Interviewer: The target is a PqqD family protein from the Terrabacteria group: MTFPSRQHVTVPEHVLFRELKGEAVLLNLVNECYFGLDAMGTTMWQKLTTQSTVQEAYEVLLSSYAVAPDVLQTDITRLITELVENGLLELSDG

The starting binder is: DKILLYDDEDSEFKVQLIKGSPSDPSGKLSFSIELIKDIIKAIGRKIERLKKEDDSEENRKKIKRYARIKKIFKEVLEIKIKIEEEEQQ

The predicted pose of the binder on its target:
């Protein structure tokens, strides 16, 4: 998948996100699949789900953290890909 | 000031997928007791919300599914508590 800059990230109603003391989990209550997040993945998830588009989430992360632009784009793309493949996230055009 | 998002020498992606099933609780055992308790409570709140909505066959099926998942996490919680009690003997 290429970097989906203009798309929105939506969380399906049956997906549960919980974060406590530096641990986070995404749980799909339909298929029982879950996905543990480290601190970096949690930060990306939170920006992706609160900003209007993936591009805006990327820009916020790039301005807030010391990270190489191409590394951040690649990592966001991989996170989105894995989450969509596991039914934990959806992309939409608006 | 900016916060470092990655380790200085290593920018590798560290997000991990932990998959579980009713017959294999091993992935759930890696979560802390506190996180498992929080998950159980959160599933309970979703069940209560569904009970207040339309009494439909779809909602009854969701409630049954969510209750089964909640029970699995409760069983994992009991296992983790027993393991910690035995380690303290």
């Amino acid at each position: 998948m290429t970097f989906p800059s203009r798309q929105h990230v939506t969380v399906p109603e049956h997906v549960l996100f919980r974060e406590l003391k530096g641990e986070a989990v995404l749980l799909n209550l339909v298929n029982e699949c879950y996905f543990g997040l480290d601190a970096m993945g949690t930060t990306m998830w939170q920006k992706l789900t609160t900003q209007s588009t993936v591009q805006e989430a990327y820009e916020v992360l790039l301005s807030s953290y010391a990270v190489a632009p191409d590394v951040l784009q690649t990592d966001i793309t991989r996170l989105i890909t894995e989450l969509v493949e596991n039914g934990l996230l959806e992309l939409s055009d608006g | 000031d900016k916060i470092l998002l990655y380790d200085d020498e290593d920018s590798e992606f560290k997000v991990q997928l932990i998959k579980g099933s009713p017959s294999d609780p091993s992935g759930k055992l890696s979560f802390s007791i506190e996180l498992i308790k929080d998950i159980i409570k959160a599933i309970g709140r979703k069940i209560e919300r569904l009970k207040k909505e339309d009494d439909s066959e779809e909602n009854r099926k969701k409630i049954k599914r969510y209750a089964r998942i909640k029970k699995i996490f409760k069983e994992v919680l009991e296992i983790k508590i027993k393991i910690e009690e035995e380690e303290q003997q």

Designer: All structures and binding outcomes here are computed predictions, unconfirmed by measurement.

Interviewer: With Y6W+I18A+S32D, does the binder become less sticky toward the target?

Designer: Yes, it is predicted to be far less sticky. Originally, binder loop residues Tyr6 and Ser32 hydrogen-bond to target Asp75 and Glu23 respectively, while strand residue Ile18 rests against target Tyr34. Aspartate might repel Glu23, but the mutant cannot be placed reliably, so the cause is uncertain.

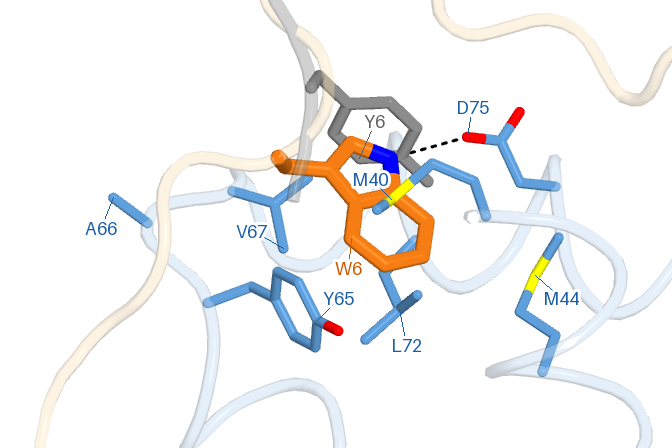
Y6W, with the old side chain gray, the new one orange, and target residues including Met40, Val67 and Asp75 blue. These views use one predicted model apiece and draw its polar contacts as dashes; the text counts only contacts that most of the models share.

Interviewer: Should F31H+S32Q+D38E be avoided?

Designer: Yes, predicted binding drops sharply. The binder's loop residue Phe31 normally covers target Val25 and Tyr34, and its helical Asp38 pairs with target Arg18. Polar histidine may suit that greasy patch poorly, though there is no dependable model of this complex.

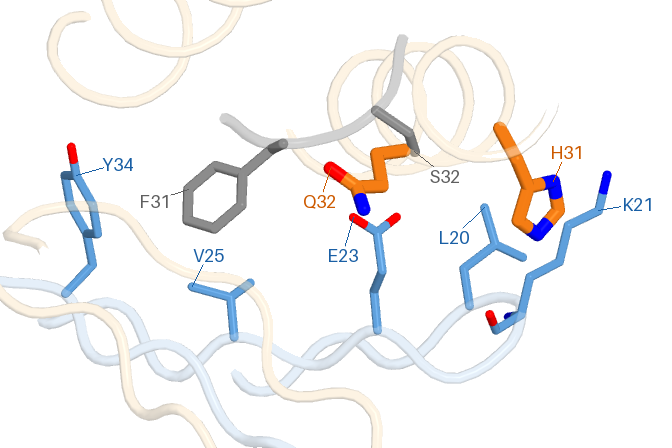
F31H and S32Q laid onto the earlier pose, near target Glu23, Val25 and Tyr34.

Interviewer: Does G20L+R65F disrupt association?

Designer: Yes, modelled association weakens. The binder's new strand leucine reaches target Tyr34, and Phe65, in its third helix, meets target Val30 as arginine did. Elsewhere, binder Lys2 and Leu5 lose contacts, with no obvious link to either change.

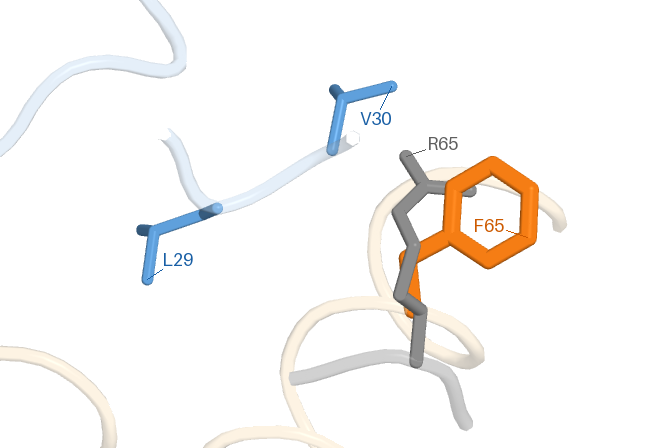
R65F beside target Leu29 and Val30.

Interviewer: Would K2S+S11V+L17Y+K19L bind any differently from the current lead?

Designer: Yes, more weakly, by prediction. Binder Ser2 abandons target Ser63 through Tyr65, and Val11 finds no lasting partner. On the binder's strand, Tyr17 adds target Leu37 and Glu82, but Leu19 cannot make lysine's hydrogen bond to target Asn86. The losses may outweigh the added packing.

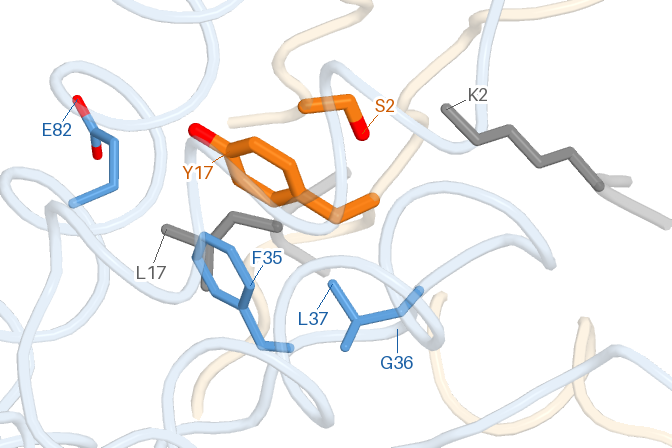
L17Y and K2S, with the old binder laid onto the new pose and target Phe35, Leu37 and Glu82 shown.

Interviewer: What is the net effect of R45E+K62E+R65M+I72Y?

Designer: A predicted net loss. These helix changes remove binder Arg45's like-charge encounter with target Arg18, but neither glutamate gains a steady partner. Binder Met65 keeps target Val30, and Tyr72 grazes target Tyr34. Binder Lys28 loses its packing and backbone hydrogen bond to that tyrosine, a possible cause.

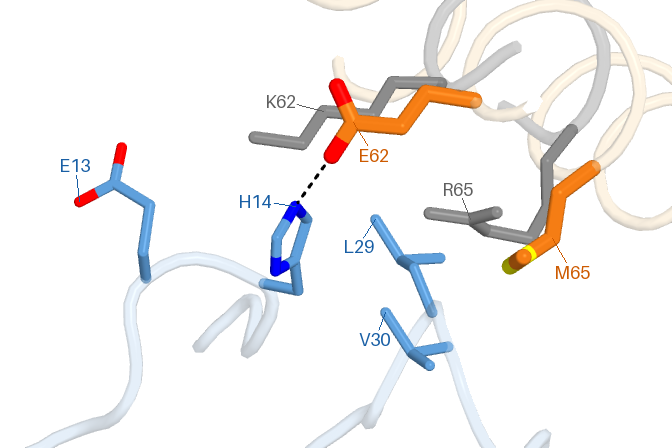
R65M and K62E with target Glu13, His14, Leu29 and Val30.

Interviewer: Does K2Y+L35A+D38S+F73Y make the binder less sticky?

Designer: Yes, it is expected to be less sticky, so the starting design remains the current lead. The binder shifts, and its Tyr2 holds nothing. In its second helix, Ala35 gives up leucine's contacts with target Arg18 and Glu23, while Ser38 replaces the Arg18 salt bridge with a hydrogen bond. Binder Tyr73 retains target Leu27.

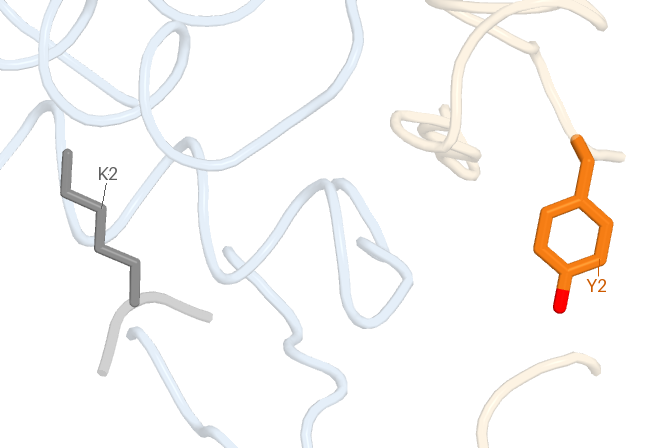
K2Y, with the old binder laid onto the new pose and no target residue close enough to draw.

Interviewer: Should F13I+V15Y+K28M be avoided?

Designer: No, it greatly boosts predicted binding and becomes the current lead. In the binder's loop, Ile13 surrenders most of phenylalanine's contacts, while Tyr15 takes over target Met40, Met44 and Leu79 and hydrogen-bonds to Asp75's backbone. A ring with a polar tip plausibly suits that site. Binder Met28 keeps target Tyr34, and binder Gln16 gains backbone pairing with target Asp38.

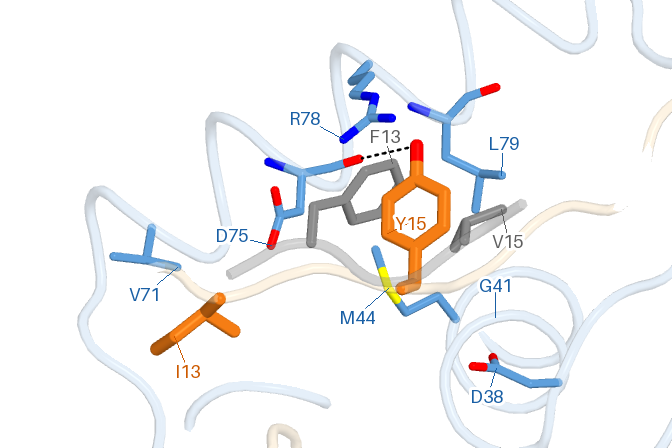
V15Y and F13I, with the old binder laid onto the new pose, near target Met44, Asp75 and Leu79.

Interviewer: Does L4E+Q16H+E34P disrupt association?

Designer: No, computed association is essentially unaffected, and the current lead stays. Binder His16 preserves the strand's backbone bonds to target Asp38, which need no particular side chain. Binder Glu4 and Pro34 only brush the target, like their predecessors.

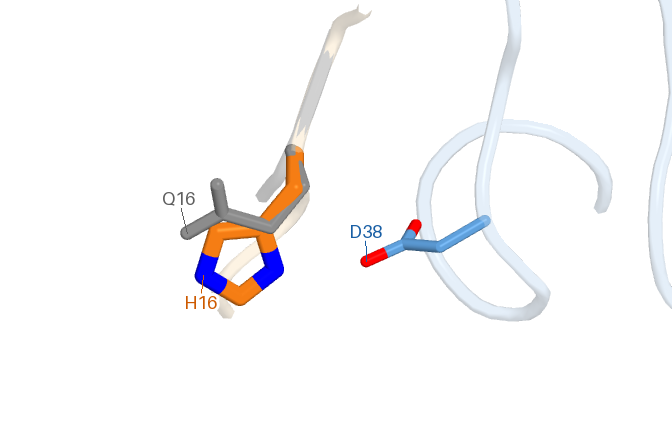
Q16H beside target Asp38.

Interviewer: Would I13V+L35V bind any differently?

Designer: Yes, more weakly in the prediction. Both side chains shrink. Binder Val35 keeps target Val25 but trades Arg18 and Ala24 for Leu20 and Glu23, while binder Val13 gains a backbone hydrogen bond to target Asp75. These contacts don't clearly explain the decline.

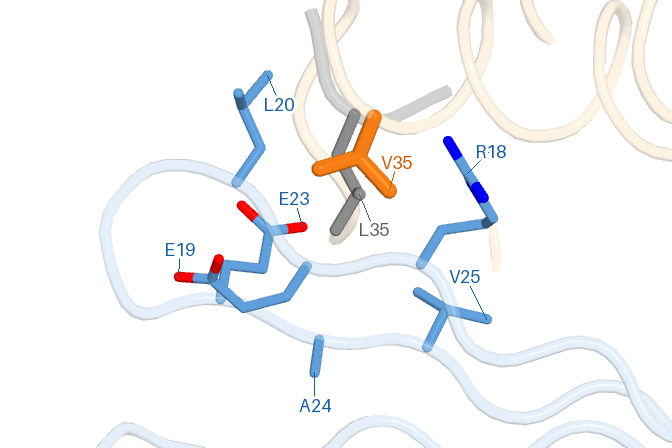
L35V among target Arg18, Leu20, Glu23 and Val25.

Interviewer: What is the net effect of G20F+S21K+D38S+I39M?

Designer: A predicted net gain, making this the current lead. On the binder's strand, Phe20 adds side-chain contact to its backbone pairing with target Tyr34, while Lys21 stays peripheral. In the second helix, flexible Met39 extends to target Leu16 and Leu27, and Ser38 hydrogen-bonds to target Arg18. Broader hydrophobic coverage may be responsible.

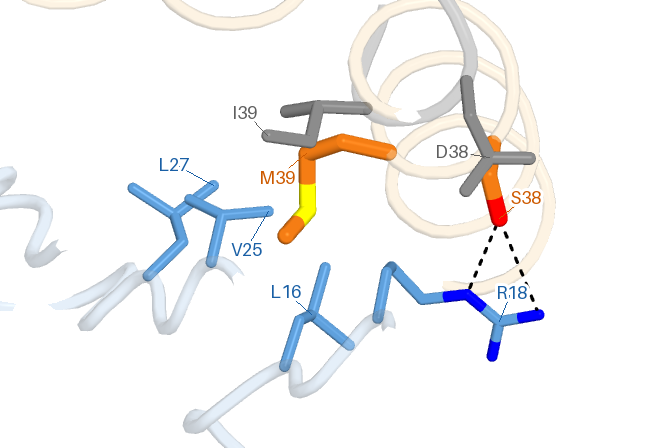
I39M and D38S with target Leu16, Arg18, Val25 and Leu27.

Interviewer: With I13N+Q16I+F20G, is the binder less sticky?

Designer: No, it is modelled as about equally sticky, and isn't carried forward. Binder Asn13 disengages, and Gly20 keeps only backbone pairing. Perhaps in compensation, binder Ile16 settles against target Phe35, Leu37 and Leu79, while binder Tyr15 inherits the pairing with target Asp38.

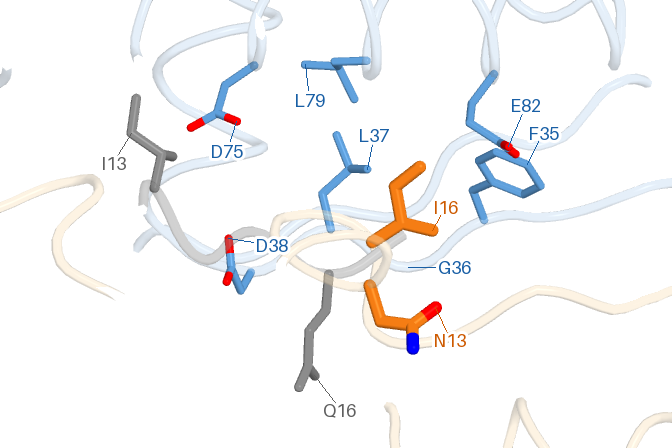
Q16I and I13N near target Phe35, Leu37, Asp38 and Leu79.

Interviewer: Should I13N+L17V+F20M+K21A be avoided?

Designer: Yes, predicted binding falls steeply. Binder Asn13 again disengages, and the shorter Val17 keeps target Phe35 but loses Leu37 and Glu82. Binder Met20 and Ala21 behave much like their predecessors, yet binder Asp24 and Pro25 lose backbone bonds to target Tyr34. The strand and following turn may be less well anchored.

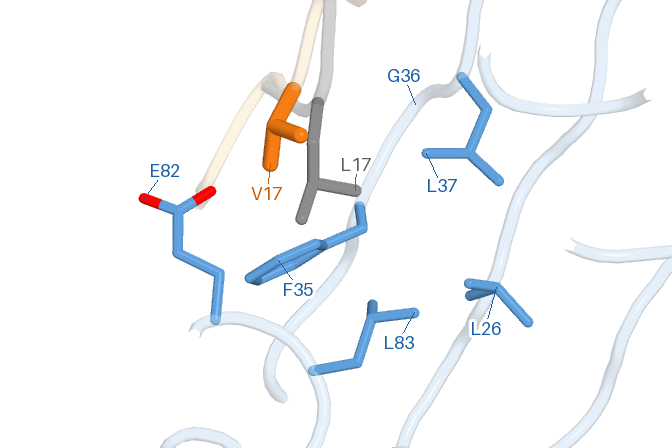
L17V with target Phe35, Leu37 and Glu82.

Interviewer: Does K14G+P22V disrupt association?

Designer: No, predicted association improves, and this mutant becomes the current lead. Both changes sit in binder loops. Gly14 makes a backbone hydrogen bond to target Asp75, where lysine hardly engaged the target. Val22 retains contact with target Glu32 and Cys33 and adds backbone pairing with Glu32, possibly because valine has the amide hydrogen that proline lacks.

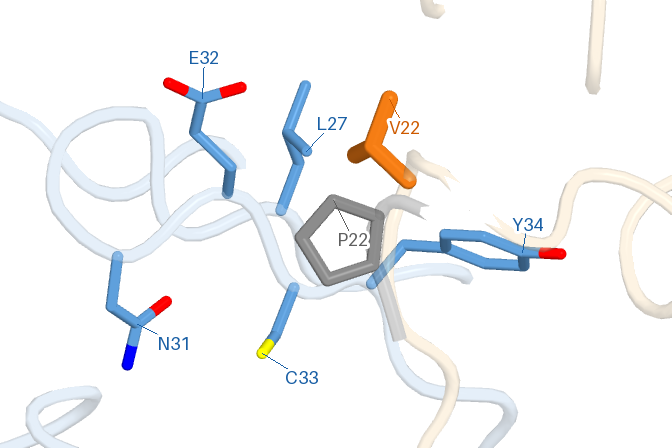
P22V beside target Glu32, Cys33 and Tyr34.

Interviewer: Would K21E+F31M+Y66K+F73K bind any differently?

Designer: Yes, far more weakly, according to the model. Binder Met31 keeps only target Val25, losing Tyr34 and Gly36. The third-helix lysines forfeit the aromatic contacts with target Leu29 and Leu27, and binder Glu21 has no steady partner. Charged side chains probably suit those leucines poorly.

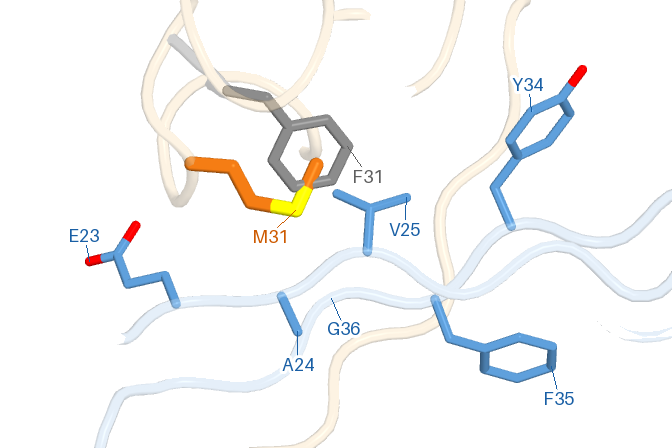
F31M near target Val25, Tyr34 and Gly36.

Interviewer: What is the net effect of I13H+F20Y+L35W+I69W?

Designer: A large predicted loss. Binder His13 keeps target Arg78, Tyr20 adds target Phe35, and both helical tryptophans hydrogen-bond to the target's backbone. Binder Trp69 also reaches target Tyr34, which loses its bonds to the backbone of binder Asp24, Pro25 and Gly27. Extra bulk may dislodge that segment.

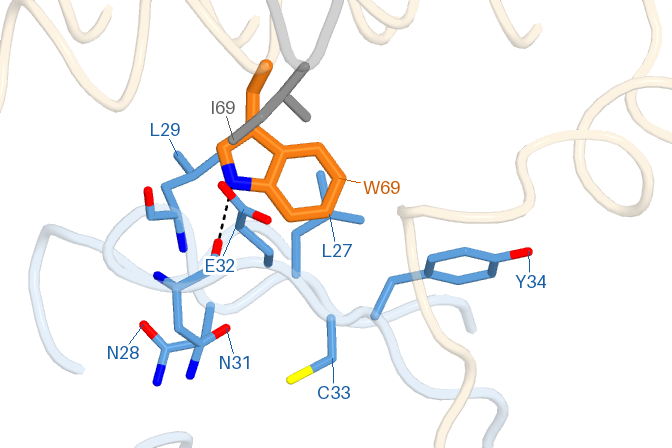
I69W among target Leu27, Leu29, Asn31 and Tyr34.

Interviewer: Does Q16H+K19V+S30G+I69K make the binder less sticky?

Designer: Yes, much less sticky by prediction. Binder His16 and Gly30 alter little, but Val19 loses the hydrogen bond to target Asn86. Binder Lys69 gains bonds to the target's backbone, yet loses target Glu32 and puts a charge beside target Leu27 and Leu29. Either of those changes could be costly.

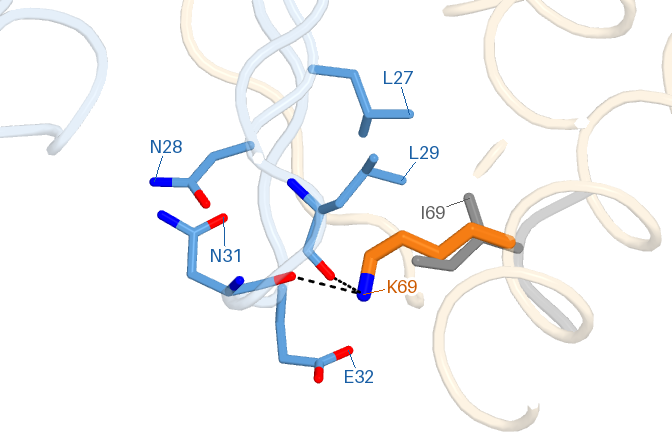
I69K with target Leu27, Leu29, Asn31 and Glu32.

Interviewer: Which design comes out best overall?

Designer: The one carrying F13I+K14G+V15Y+G20F+S21K+P22V+K28M+D38S+I39M, with a confidently modelled interface and far better predicted binding than the start: DKILLYDDEDSEIGYQLIKFKVSDPSGMLSFSIELIKSMIKAIGRKIERLKKEDDSEENRKKIKRYARIKKIFKEVLEIKIKIEEEEQQ

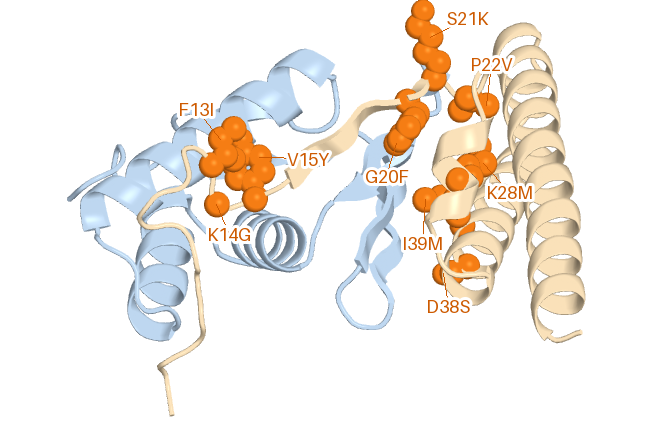
The whole final complex, with the target pale blue, the binder pale orange, and side chains that differ from the start as orange spheres.

Interviewer: What does this target want from a binder?

Designer: The changes come in groups, so individual roles are inferred. The predictions favor a binder whose residues 16, 18, 20 and 22 pair backbone to backbone with target Asp38, Gly36, Tyr34 and Glu32. Around that strand, they favor binder Gly14, Tyr15 against target Met44 and Leu79, Leu17 against target Phe35, and Lys19 bonding to target Asn86.

They also favor hydrophobic binder residues, namely Phe31, Leu35, Met39, Tyr66, Ile69 and Phe73, over target Val25, Leu27 and Leu29. They argue against resizing binder Leu35, putting charges against those target leucines, and adding contacts at the expense of the binder's backbone hydrogen bonds to target Tyr34.